# Designing a minibinder for the LeuA allosteric domain

The target is a protein from a Chloroflexota bacterium that contains the allosteric (dimerisation) domain of 2-isopropylmalate synthase, LeuA.

Target sequence: MTLSQPDTDPTAAPGLSIERWSATSGSERGSRASLVLHGGGHRWRAHADGNGAVDALMRAVDDALAPLLGEGISLATYDVHASGPGHEATASVSLSIRPRGDADGPLYPGRFESENVLEASVGAYVDAVNALLLDTGIDIAAAVPSPGETDRHETDPENRSGAKDRIMSAYNH

The site combines a target strand, running roughly from Leu75 to Ser83, with the loop at Asn51 and Gly52 and the helix that follows. The minibinder has 81 residues and initially lacks a reliably modeled position on the target.

Starting sequence: DDEDDEDLFLFLDFALKLINDFIYRNNVEDVDFIEEESNDDEIIYILFFRLKDGTIYQVYLIYDKEDKSFRFVVYEKPKKR

Computed backbone of the complex, before any changes:
């Protein structure tokens, strides 16, 4: 994960962009993903587990954006085109989504290219979410992220107070 | 060349992982039909995934012999009527 922001188009405001992403897999079961999205003056953060890295990343997007999208979205099409690793290795992902529970509703497309197929997949997924937000008029700047998903110090006085006290106590050791 | 065979294997391994991710994410109940269509330039596999709610996805796994690239395409089949 060398570059975390492949799409920094300033004319894409007020859309969401991926600030950071990671996915880890091991000989254990499944994969774990971590994600930070930026948009509307907010950061949306999530961690998720999945059977594979793409699954985990898309679940992390779903979890991070639950305040905006409610019951979530479903993937209707998923098109991955990847060249061989020997030359100009690239991956291009095109996909479409729809809001869950709207089986006859419109599809929203997303597309992303990257040398990393995981980045191309999650990038395309977020791009499709941006198309959905634009069409449905959801104002991400007006949204209020759920407590603890974007800012861990904002509205929990006991946790905020206790965490500060522990931090200051550690400093005095 | 052995490098060409190794590249195909790596792409097929990657494609199988993407298929597995899709199967799990969408609760695919059954992979019902596998059809092969190939020509001088491409190897094409066609699969059908049936979900628990009756939705069917058509899946293409395409390997381009000249470009040494692959394409994995999934789309929901149109519902009848």
């Amino acid at each position: 994960m060398t570059l975390s922001q492949p799409d920094t188009d300033p004319t894409a405001a007020p859309g969401l962009s991926i600030e950071r992403w990671s996915a880890t897999s091991g000989s254990e079961r499944g994969s774990r993903a971590s994600l930070v999205l930026h948009g509307g003056g907010h950061r949306w953060r999530a961690h998720a587990d999945g059977n594979g890295a793409v699954d985990a990343l898309m679940r992390a997007v779903d979890d991070a954006l639950a305040p905006l999208l409610g019951e979530g979205i479903s993937l209707a099409t998923y098109d991955v085109h990847a060249s061989g690793p020997g030359h100009e290795a690239t991956a291009s992902v095109s996909l479409s989504i729809r809001p869950r529970g709207d089986a006859d509703g419109p599809l929203y497309p997303g597309r992303f290219e990257s040398e990393n197929v995981l980045e191309a997949s999650v990038g395309a997924y977020v791009d499709a979410v941006n198309a959905l937000l634009l069409d449905t008029g959801i104002d991400i700047a007006a949204a209020v992220p759920s407590p603890g998903e974007t800012d861990r110090h904002e509205t929990d006085p006991e946790n905020r107070s206790g965490a500060k006290d522990r931090i200051m106590s550690a400093y005095n050791h | 060349d052995d490098e060409d065979d190794e590249d195909l294997f790596l792409f097929l391994d990657f494609a199988l992982k993407l298929i597995n991710d899709f199967i799990y994410r969408n609760n695919v109940e059954d992979v019902d039909f596998i059809e092969e269509e190939s020509n001088d330039d491409e190897i094409i596999y066609i699969l059908f995934f049936r979900l628990k709610d009756g939705t069917i996805y058509q899946v293409y796994l395409i390997y381009d012999k000249e470009d040494k690239s692959f394409r994995f395409v999934v789309y929901e089949k149109p519902k009848k009527r």

All structures and binding effects here are computed, and none has been tested experimentally. Each variant is made from the template, the best design so far. Residues belong to the binder unless identified as the target's.

## The binder's helix and neighboring strand

Problem: What do Tyr24Ser and Arg25Lys do in helix 1, where the old residues have no contacts that can be assigned?

Solution: Predicted affinity is higher, and this variant becomes the template. Ser24 grazes target Asn51, while Lys25 finds no lasting partner. A smaller residue at 24 may let the helix approach, though the substitutions are not tested separately.

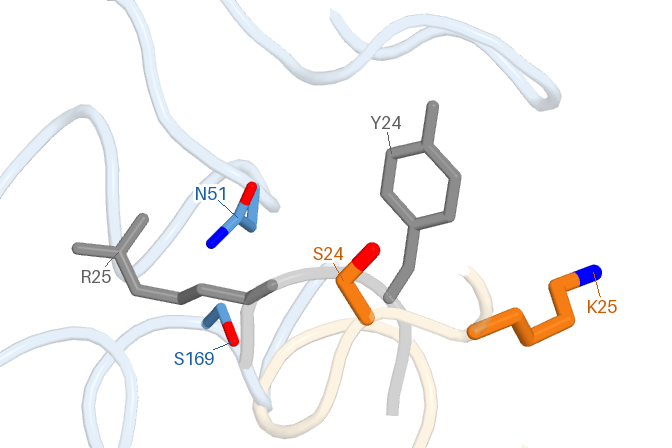
Tyr24Ser and Arg25Lys, with old side chains gray, new ones orange, and target Asn51 and Ser169 blue. In every panel, a dashed line is a polar contact in that particular model; the discussion ignores those that don't recur across predictions.

Problem: In the helix, Phe11 has no steady contact and Leu18 rests on target Val80. How do Phe11Gln and Leu18Val fare?

Solution: Predicted binding is weaker, so the template stays. The binder's placement becomes uncertain, perhaps because valine reaches less far or glutamine supports the fold less well.

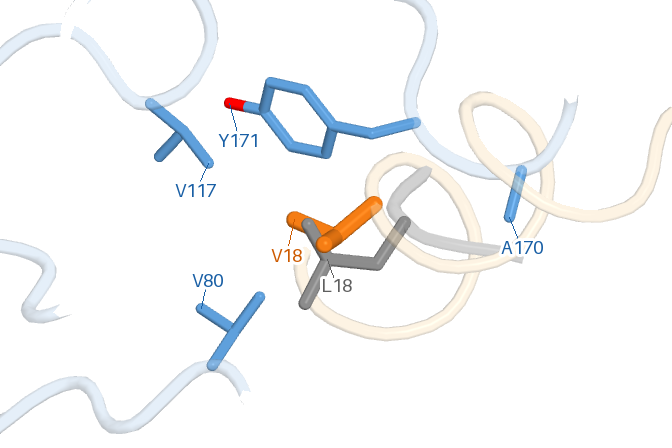
Leu18Val overlaid on the template near target Val80 and Val117.

Problem: Leu18 touches target Val80, Asp21 brushes target Gly52, Val54 and Leu118, and Glu76 in strand 4 has no steady partner. What follows from Leu18Lys, Asp21Glu and Glu76Met?

Solution: Predicted affinity is far lower, and no reliable complex emerges. Placing a charged lysine against a nonpolar patch is one plausible cause.

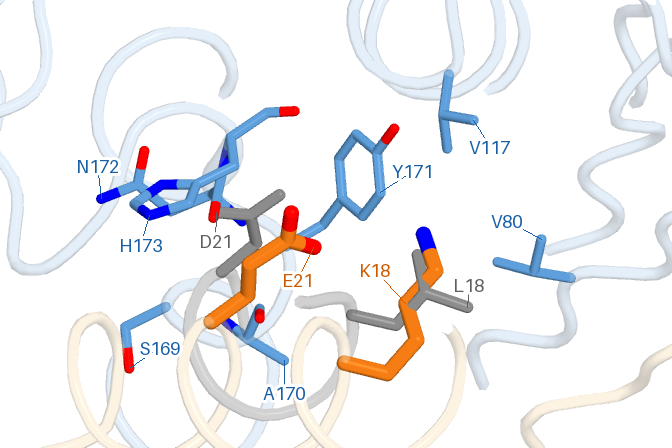
Leu18Lys and Asp21Glu overlaid on the template near target Val80 and Val117.

Problem: Lys17 in the helix lacks a steady contact, while Lys68 in strand 4 hydrogen-bonds to target Gly84, backbone to backbone. What about Lys17His and Lys68Arg?

Solution: Predicted binding is essentially unchanged, and the template is retained. The binder shifts, bringing Tyr75 against target Thr77. Arg68 keeps the backbone bond, which needs no particular side-chain group.

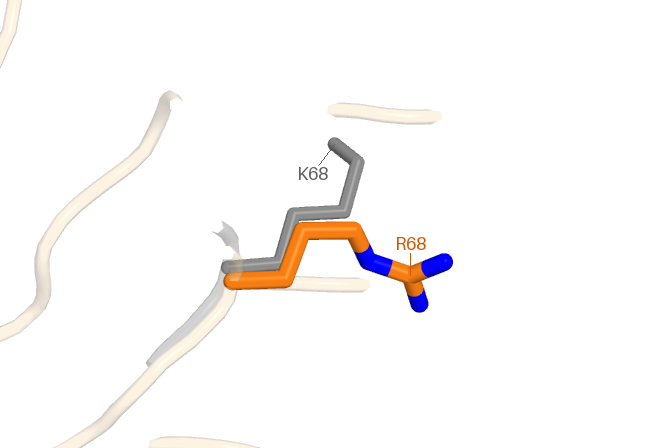
Lys68Arg, with no target residue near enough to be drawn.

Problem: Phe11 has no lasting target partner, and Ser69 in strand 4 lies against target Ser83. What do Phe11Ile and Ser69Asn do?

Solution: Predicted binding is greatly reduced, with no dependable placement. Both variants replacing Phe11 have now lost ground, hinting at a structural role, but each carries another substitution.

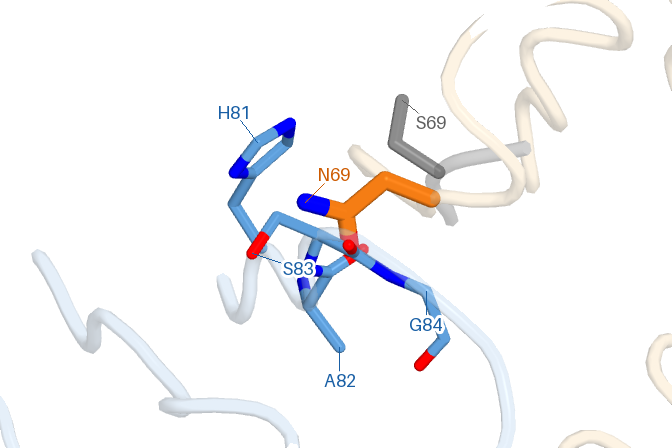
Ser69Asn overlaid on the template near target His81 through Gly84.

Problem: Tyr75 in strand 4 makes no steady contact in the template. What happens with Tyr75Arg alone?

Solution: Predicted binding is stronger, and Arg75 is carried forward. It lies against target Thr77 as the binder shifts. Leu18 leaves target Val80, but Asn20 hydrogen-bonds to the target backbone at Asn51, and Asp21 does so at target Gly52 and Ala53. The gain may come from this reseating of the helix.

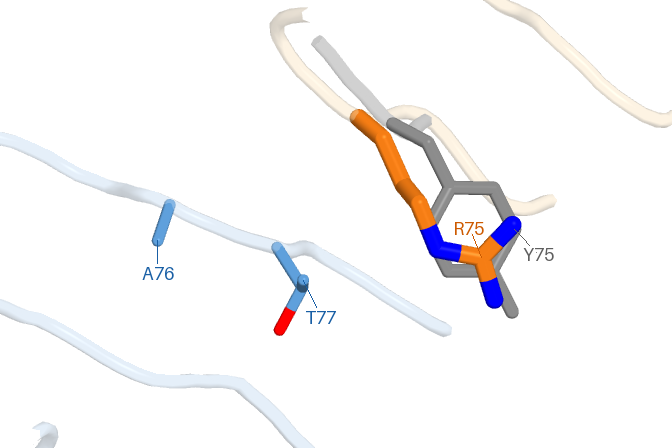
Tyr75Arg beside target Ala76 and Thr77.

## The target's nonpolar patch and strand edge

Problem: In the helix, Phe14 rests on target Val117, and Asn20 touches target Asn51 and bonds to its backbone. How do Phe14Arg and Asn20Tyr compare?

Solution: This variant has lower predicted affinity. Arg14 only skims target Ala82 and Ser83, Tyr20 only skims target Gly52, and the bonds from Asp21 rearrange. Losing nonpolar packing, the asparagine's hydrogen bond, or both could be responsible.

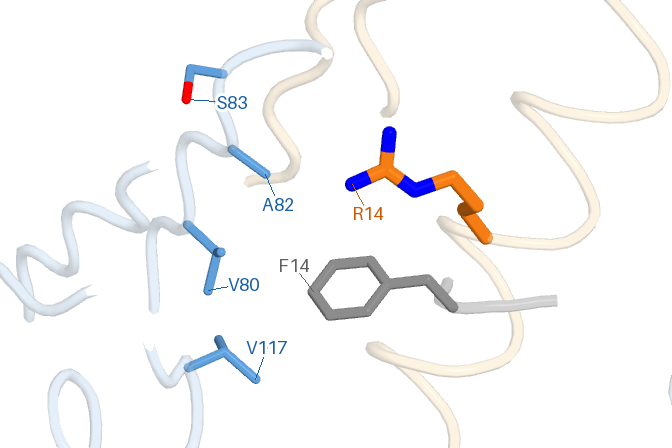
Phe14Arg among target Val80, Ala82, Ser83 and Val117.

Problem: Arg71 in strand 4 forms a salt bridge with target Asp79, while Phe48 in strand 2 and Lys79 in a loop have no steady contacts. What comes of Phe48Tyr, Arg71Tyr and Lys79Arg?

Solution: Predicted binding is improved, and all three enter the template. Tyr71 lies against target His81, Phe14 moves to target Ala82, and Leu18 meets target Val80 and Val117. Ring packing may outweigh the lost salt bridge, although Tyr48 and Arg79, still without partners, could help indirectly.

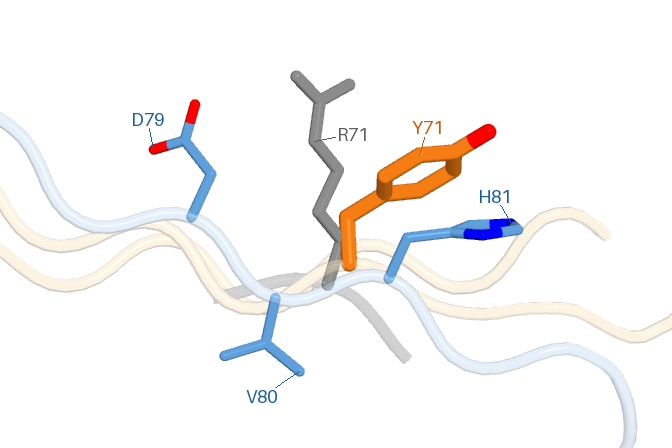
Arg71Tyr beside target Asp79, Val80 and His81.

Problem: Asp21 makes backbone bonds with target Ala53 and Val54 and touches target Leu118. Ser24 and Lys68 make backbone bonds with target Asn51 and Gly84, respectively. What do Asp21His, Ser24Tyr and Lys68Glu do?

Solution: Predicted binding is far weaker, and the complex can no longer be modeled reliably. Rings at 21 and 24 may crowd a spot where the backbones approach closely.

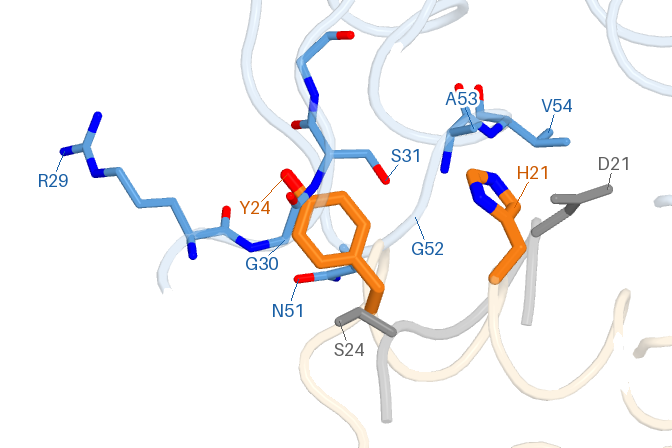
Asp21His and Ser24Tyr overlaid on the template near target Asn51 through Val54.

Problem: Along strand 4, Lys68 bonds to the backbone of target Gly84, and Val73 touches target Asp79. What about Lys68Leu and Val73Lys?

Solution: The pair gives higher predicted affinity and is kept. Both contacts persist, though Asn27 loses a hydrogen bond to target Asn51. Lysine's positive charge plausibly suits the neighboring aspartate, but no salt bridge appears and Leu68 may also contribute.

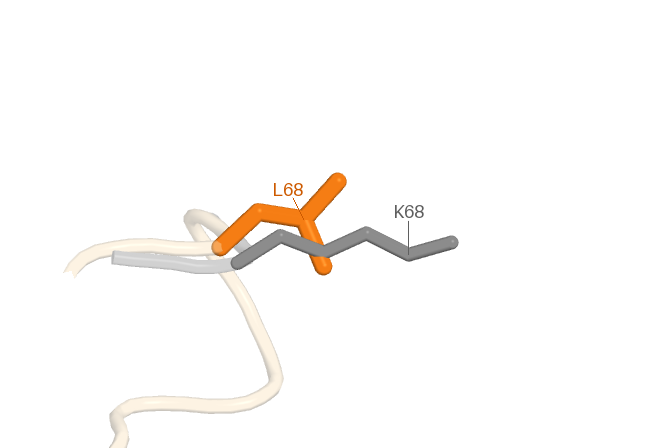
Lys68Leu, with no target residue within drawing distance.

## The target's loop and helix

Problem: Asp21 makes backbone bonds with target Ala53 and Val54, as Phe70 in strand 4 does with target Ala82. How do Asp21Asn and Phe70Leu fare?

Solution: Predicted affinity is about the same, and neither is adopted. The bonds survive, probably because they use main-chain atoms and asparagine resembles aspartate in size.

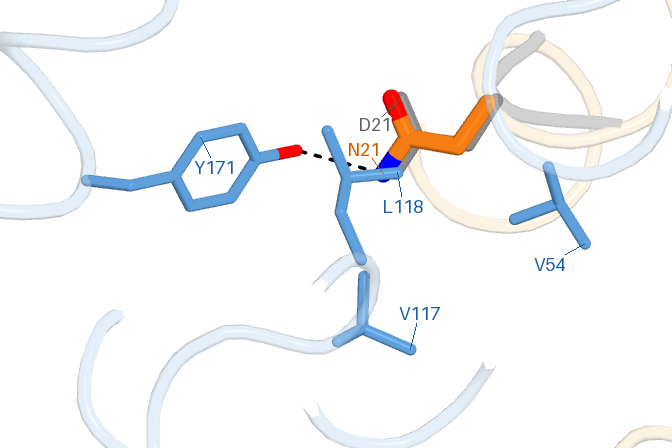
Asp21Asn near target Val54, Val117 and Leu118.

Problem: Asp21 bonds to target Ala53 and Val54, Asn26 in the helix to the backbone of target Arg29, and Leu68 to target Gly84. What follows from Asp21Leu, Asn26Met and Leu68Phe?

Solution: Predicted binding is sharply reduced. In the shifted complex, Leu21 touches target Val54, Phe68 touches target Pro85, and Met26 has no steady partner. The new packing apparently cannot replace the lost hydrogen bonds.

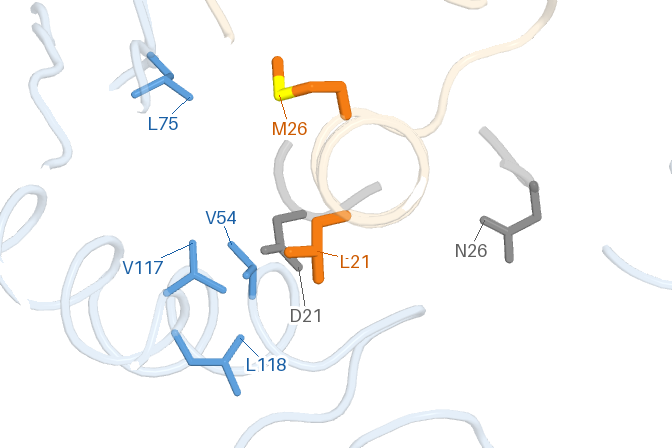
Asp21Leu and Asn26Met with target Val54, Leu75, Val117 and Leu118.

Problem: Lys25 has no lasting contact, and Tyr57 in strand 3 grazes target Asn51. What happens with Lys25Tyr and Tyr57Phe?

Solution: Stronger predicted binding makes this the template. Tyr25 lies against target Asp55, Met58, Arg59 and Asp62, and hydrogen-bonds to target Asp62 and Tyr125. Phe57 meets target Ala76, and Phe14 reaches target Val80. Tyrosine's broad ring and polar tip seem well suited to this partly charged helix, though Phe57 may share the credit.

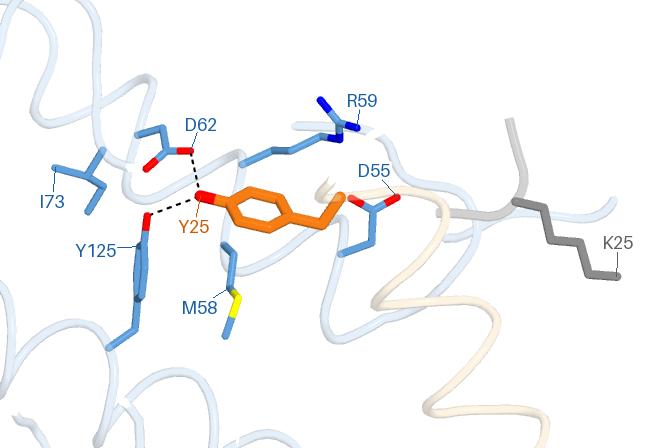
Lys25Tyr among target Asp55, Met58, Arg59, Asp62 and Tyr125.

## Where helix and strand meet the target

Problem: Asp7 in the helix has no steady partner, and Asp21 now bonds to the target backbone from Ala53 to Asp55. Val74 in strand 4 touches target Tyr78 and pairs with its backbone. What do Asp7Ile, Asp21Asn and Val74Ile do?

Solution: Predicted affinity is much lower. Ile74 keeps its contacts and Ile7 gains none, but Phe14 and Leu18 leave target Val80. Asn21 touches target Val54 and Leu118 without the hydrogen bonds. Aspartate may cap the start of the target helix better, yet asparagine was tolerated earlier, so the cause is uncertain.

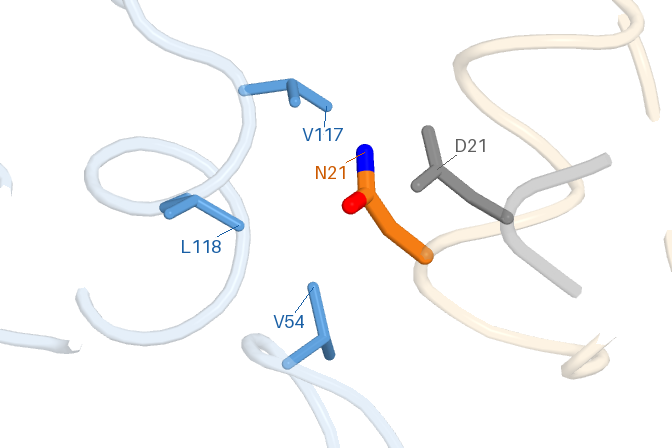
Asp21Asn beside target Val54, Val117 and Leu118.

Problem: Phe11 still lacks a steady contact, while Phe14 covers target Val80 and Ala82. How do Phe11Ser and Phe14Leu compare?

Solution: Predicted binding is much weaker. Ser11 has no partner, Leu14 and Leu18 slide to target Val117, and Ser24 loses a hydrogen bond to target Asp55. One or both phenylalanines may hold the helix in position.

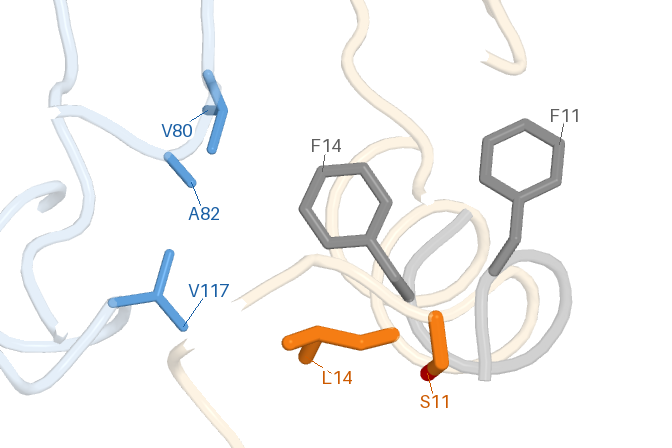
Phe11Ser and Phe14Leu with target Val80, Ala82 and Val117.

Problem: Asp7 has no steady partner, and Val74 pairs with target Tyr78. What do Asp7Ile and Val74Ile do with Asp21 left intact?

Solution: Predicted binding is again greatly reduced, so a large loss does not require Asp21Asn. Ile74 keeps its contacts and adds a backbone bond to target Asp79, but Phe14 leaves target Val80 and Asn20 loses its bond to target Asn51. Extra bulk at 74 may displace the helix, or Ile7 may act indirectly.

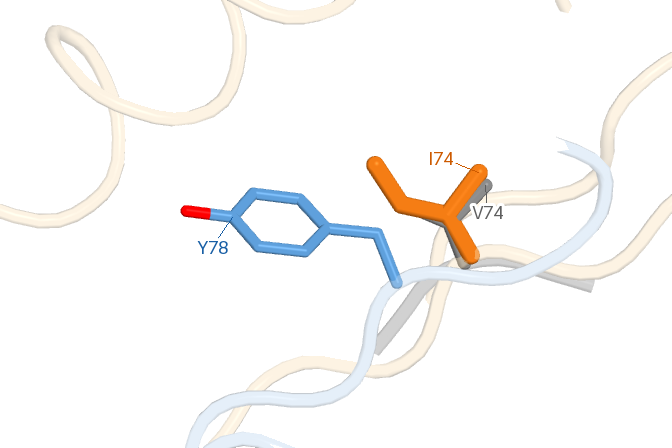
Val74Ile against target Tyr78.

Problem: Tyr71 lies against target His81. What is the effect of Tyr71Ser alone?

Solution: Predicted affinity is lower. Ser71 hydrogen-bonds to target His81, while Ser69 loses its own bond to that residue. Exchanging one bond for another probably leaves the missing ring packing uncompensated.

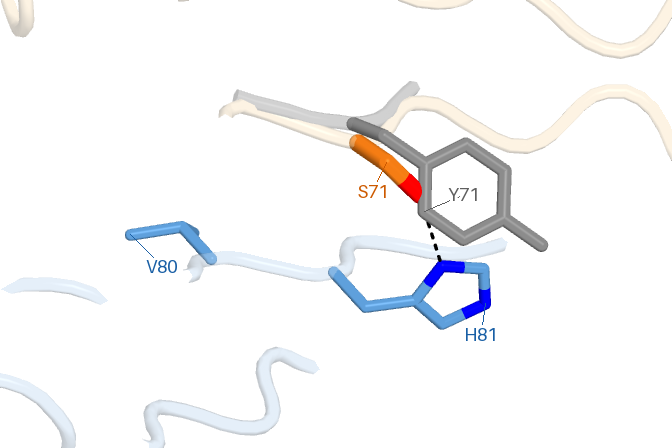
Tyr71Ser beside target Val80 and His81.

Problem: Lys17 has no steady contact, while Phe72 in strand 4 touches target Tyr78 and pairs with the backbone of target Val80. What comes of Lys17Ser and Phe72Leu?

Solution: The result is far weaker predicted binding. Leu72 retains those contacts and also packs against target Val80, while Ser17 has no partner. Phe14 moves from target Val80 to Val117, and Asn20 loses its bond to target Asn51. The ring at 72 may help seat the helix, but the contacts do not fully explain so large a loss.

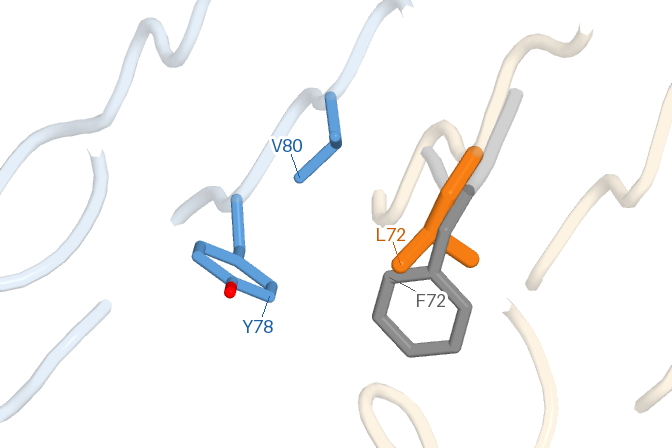
Phe72Leu beside target Tyr78 and Val80.

## The whole interface

The best design is the variant that introduces Lys25Tyr and Tyr57Phe, with far higher predicted affinity than the start. Relative to the starting sequence, it carries Tyr24Ser, Arg25Tyr, Phe48Tyr, Tyr57Phe, Lys68Leu, Arg71Tyr, Val73Lys, Tyr75Arg and Lys79Arg.

Final sequence: DDEDDEDLFLFLDFALKLINDFISYNNVEDVDFIEEESNDDEIIYILYFRLKDGTIFQVYLIYDKEDLSFYFKVREKPRKR

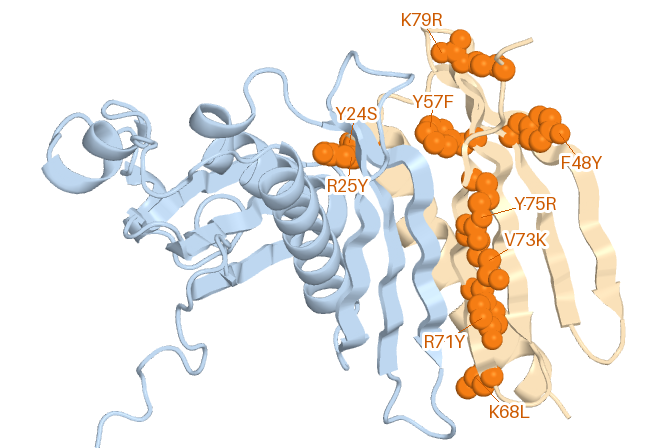
The final complex, with the target pale blue, the binder pale orange, and side chains that differ from the start as orange spheres.

The predictions favor a binder that pairs with the target's strand: Phe70, Phe72, Val74 and Glu76 make backbone bonds with target Ala82, Val80, Tyr78 and Ala76, respectively. Along this strand, they favor an aromatic ring at 71 against target His81. Complementary charges accompany it, with Lys73 and Arg75 at target Asp79 and Glu76 at target Arg98.

On the helix, the favored pattern places large nonpolar residues at 14, 18 and 22 over target Tyr78, Val80 and Ala82. Compact polar residues at 20, 21 and 24 hydrogen-bond to the target's loop and the start of its helix, and tyrosine at 25 lies along that helix.

The predictions argue against bulk at 21 or 24, charge at 14 or 18, and loss of the rings at 11, 14, 71 or 72. They also disfavor isoleucines at 7 and 74 together. Except at position 71, these cautions rest on combined substitutions, so the contribution of each remains uncertain.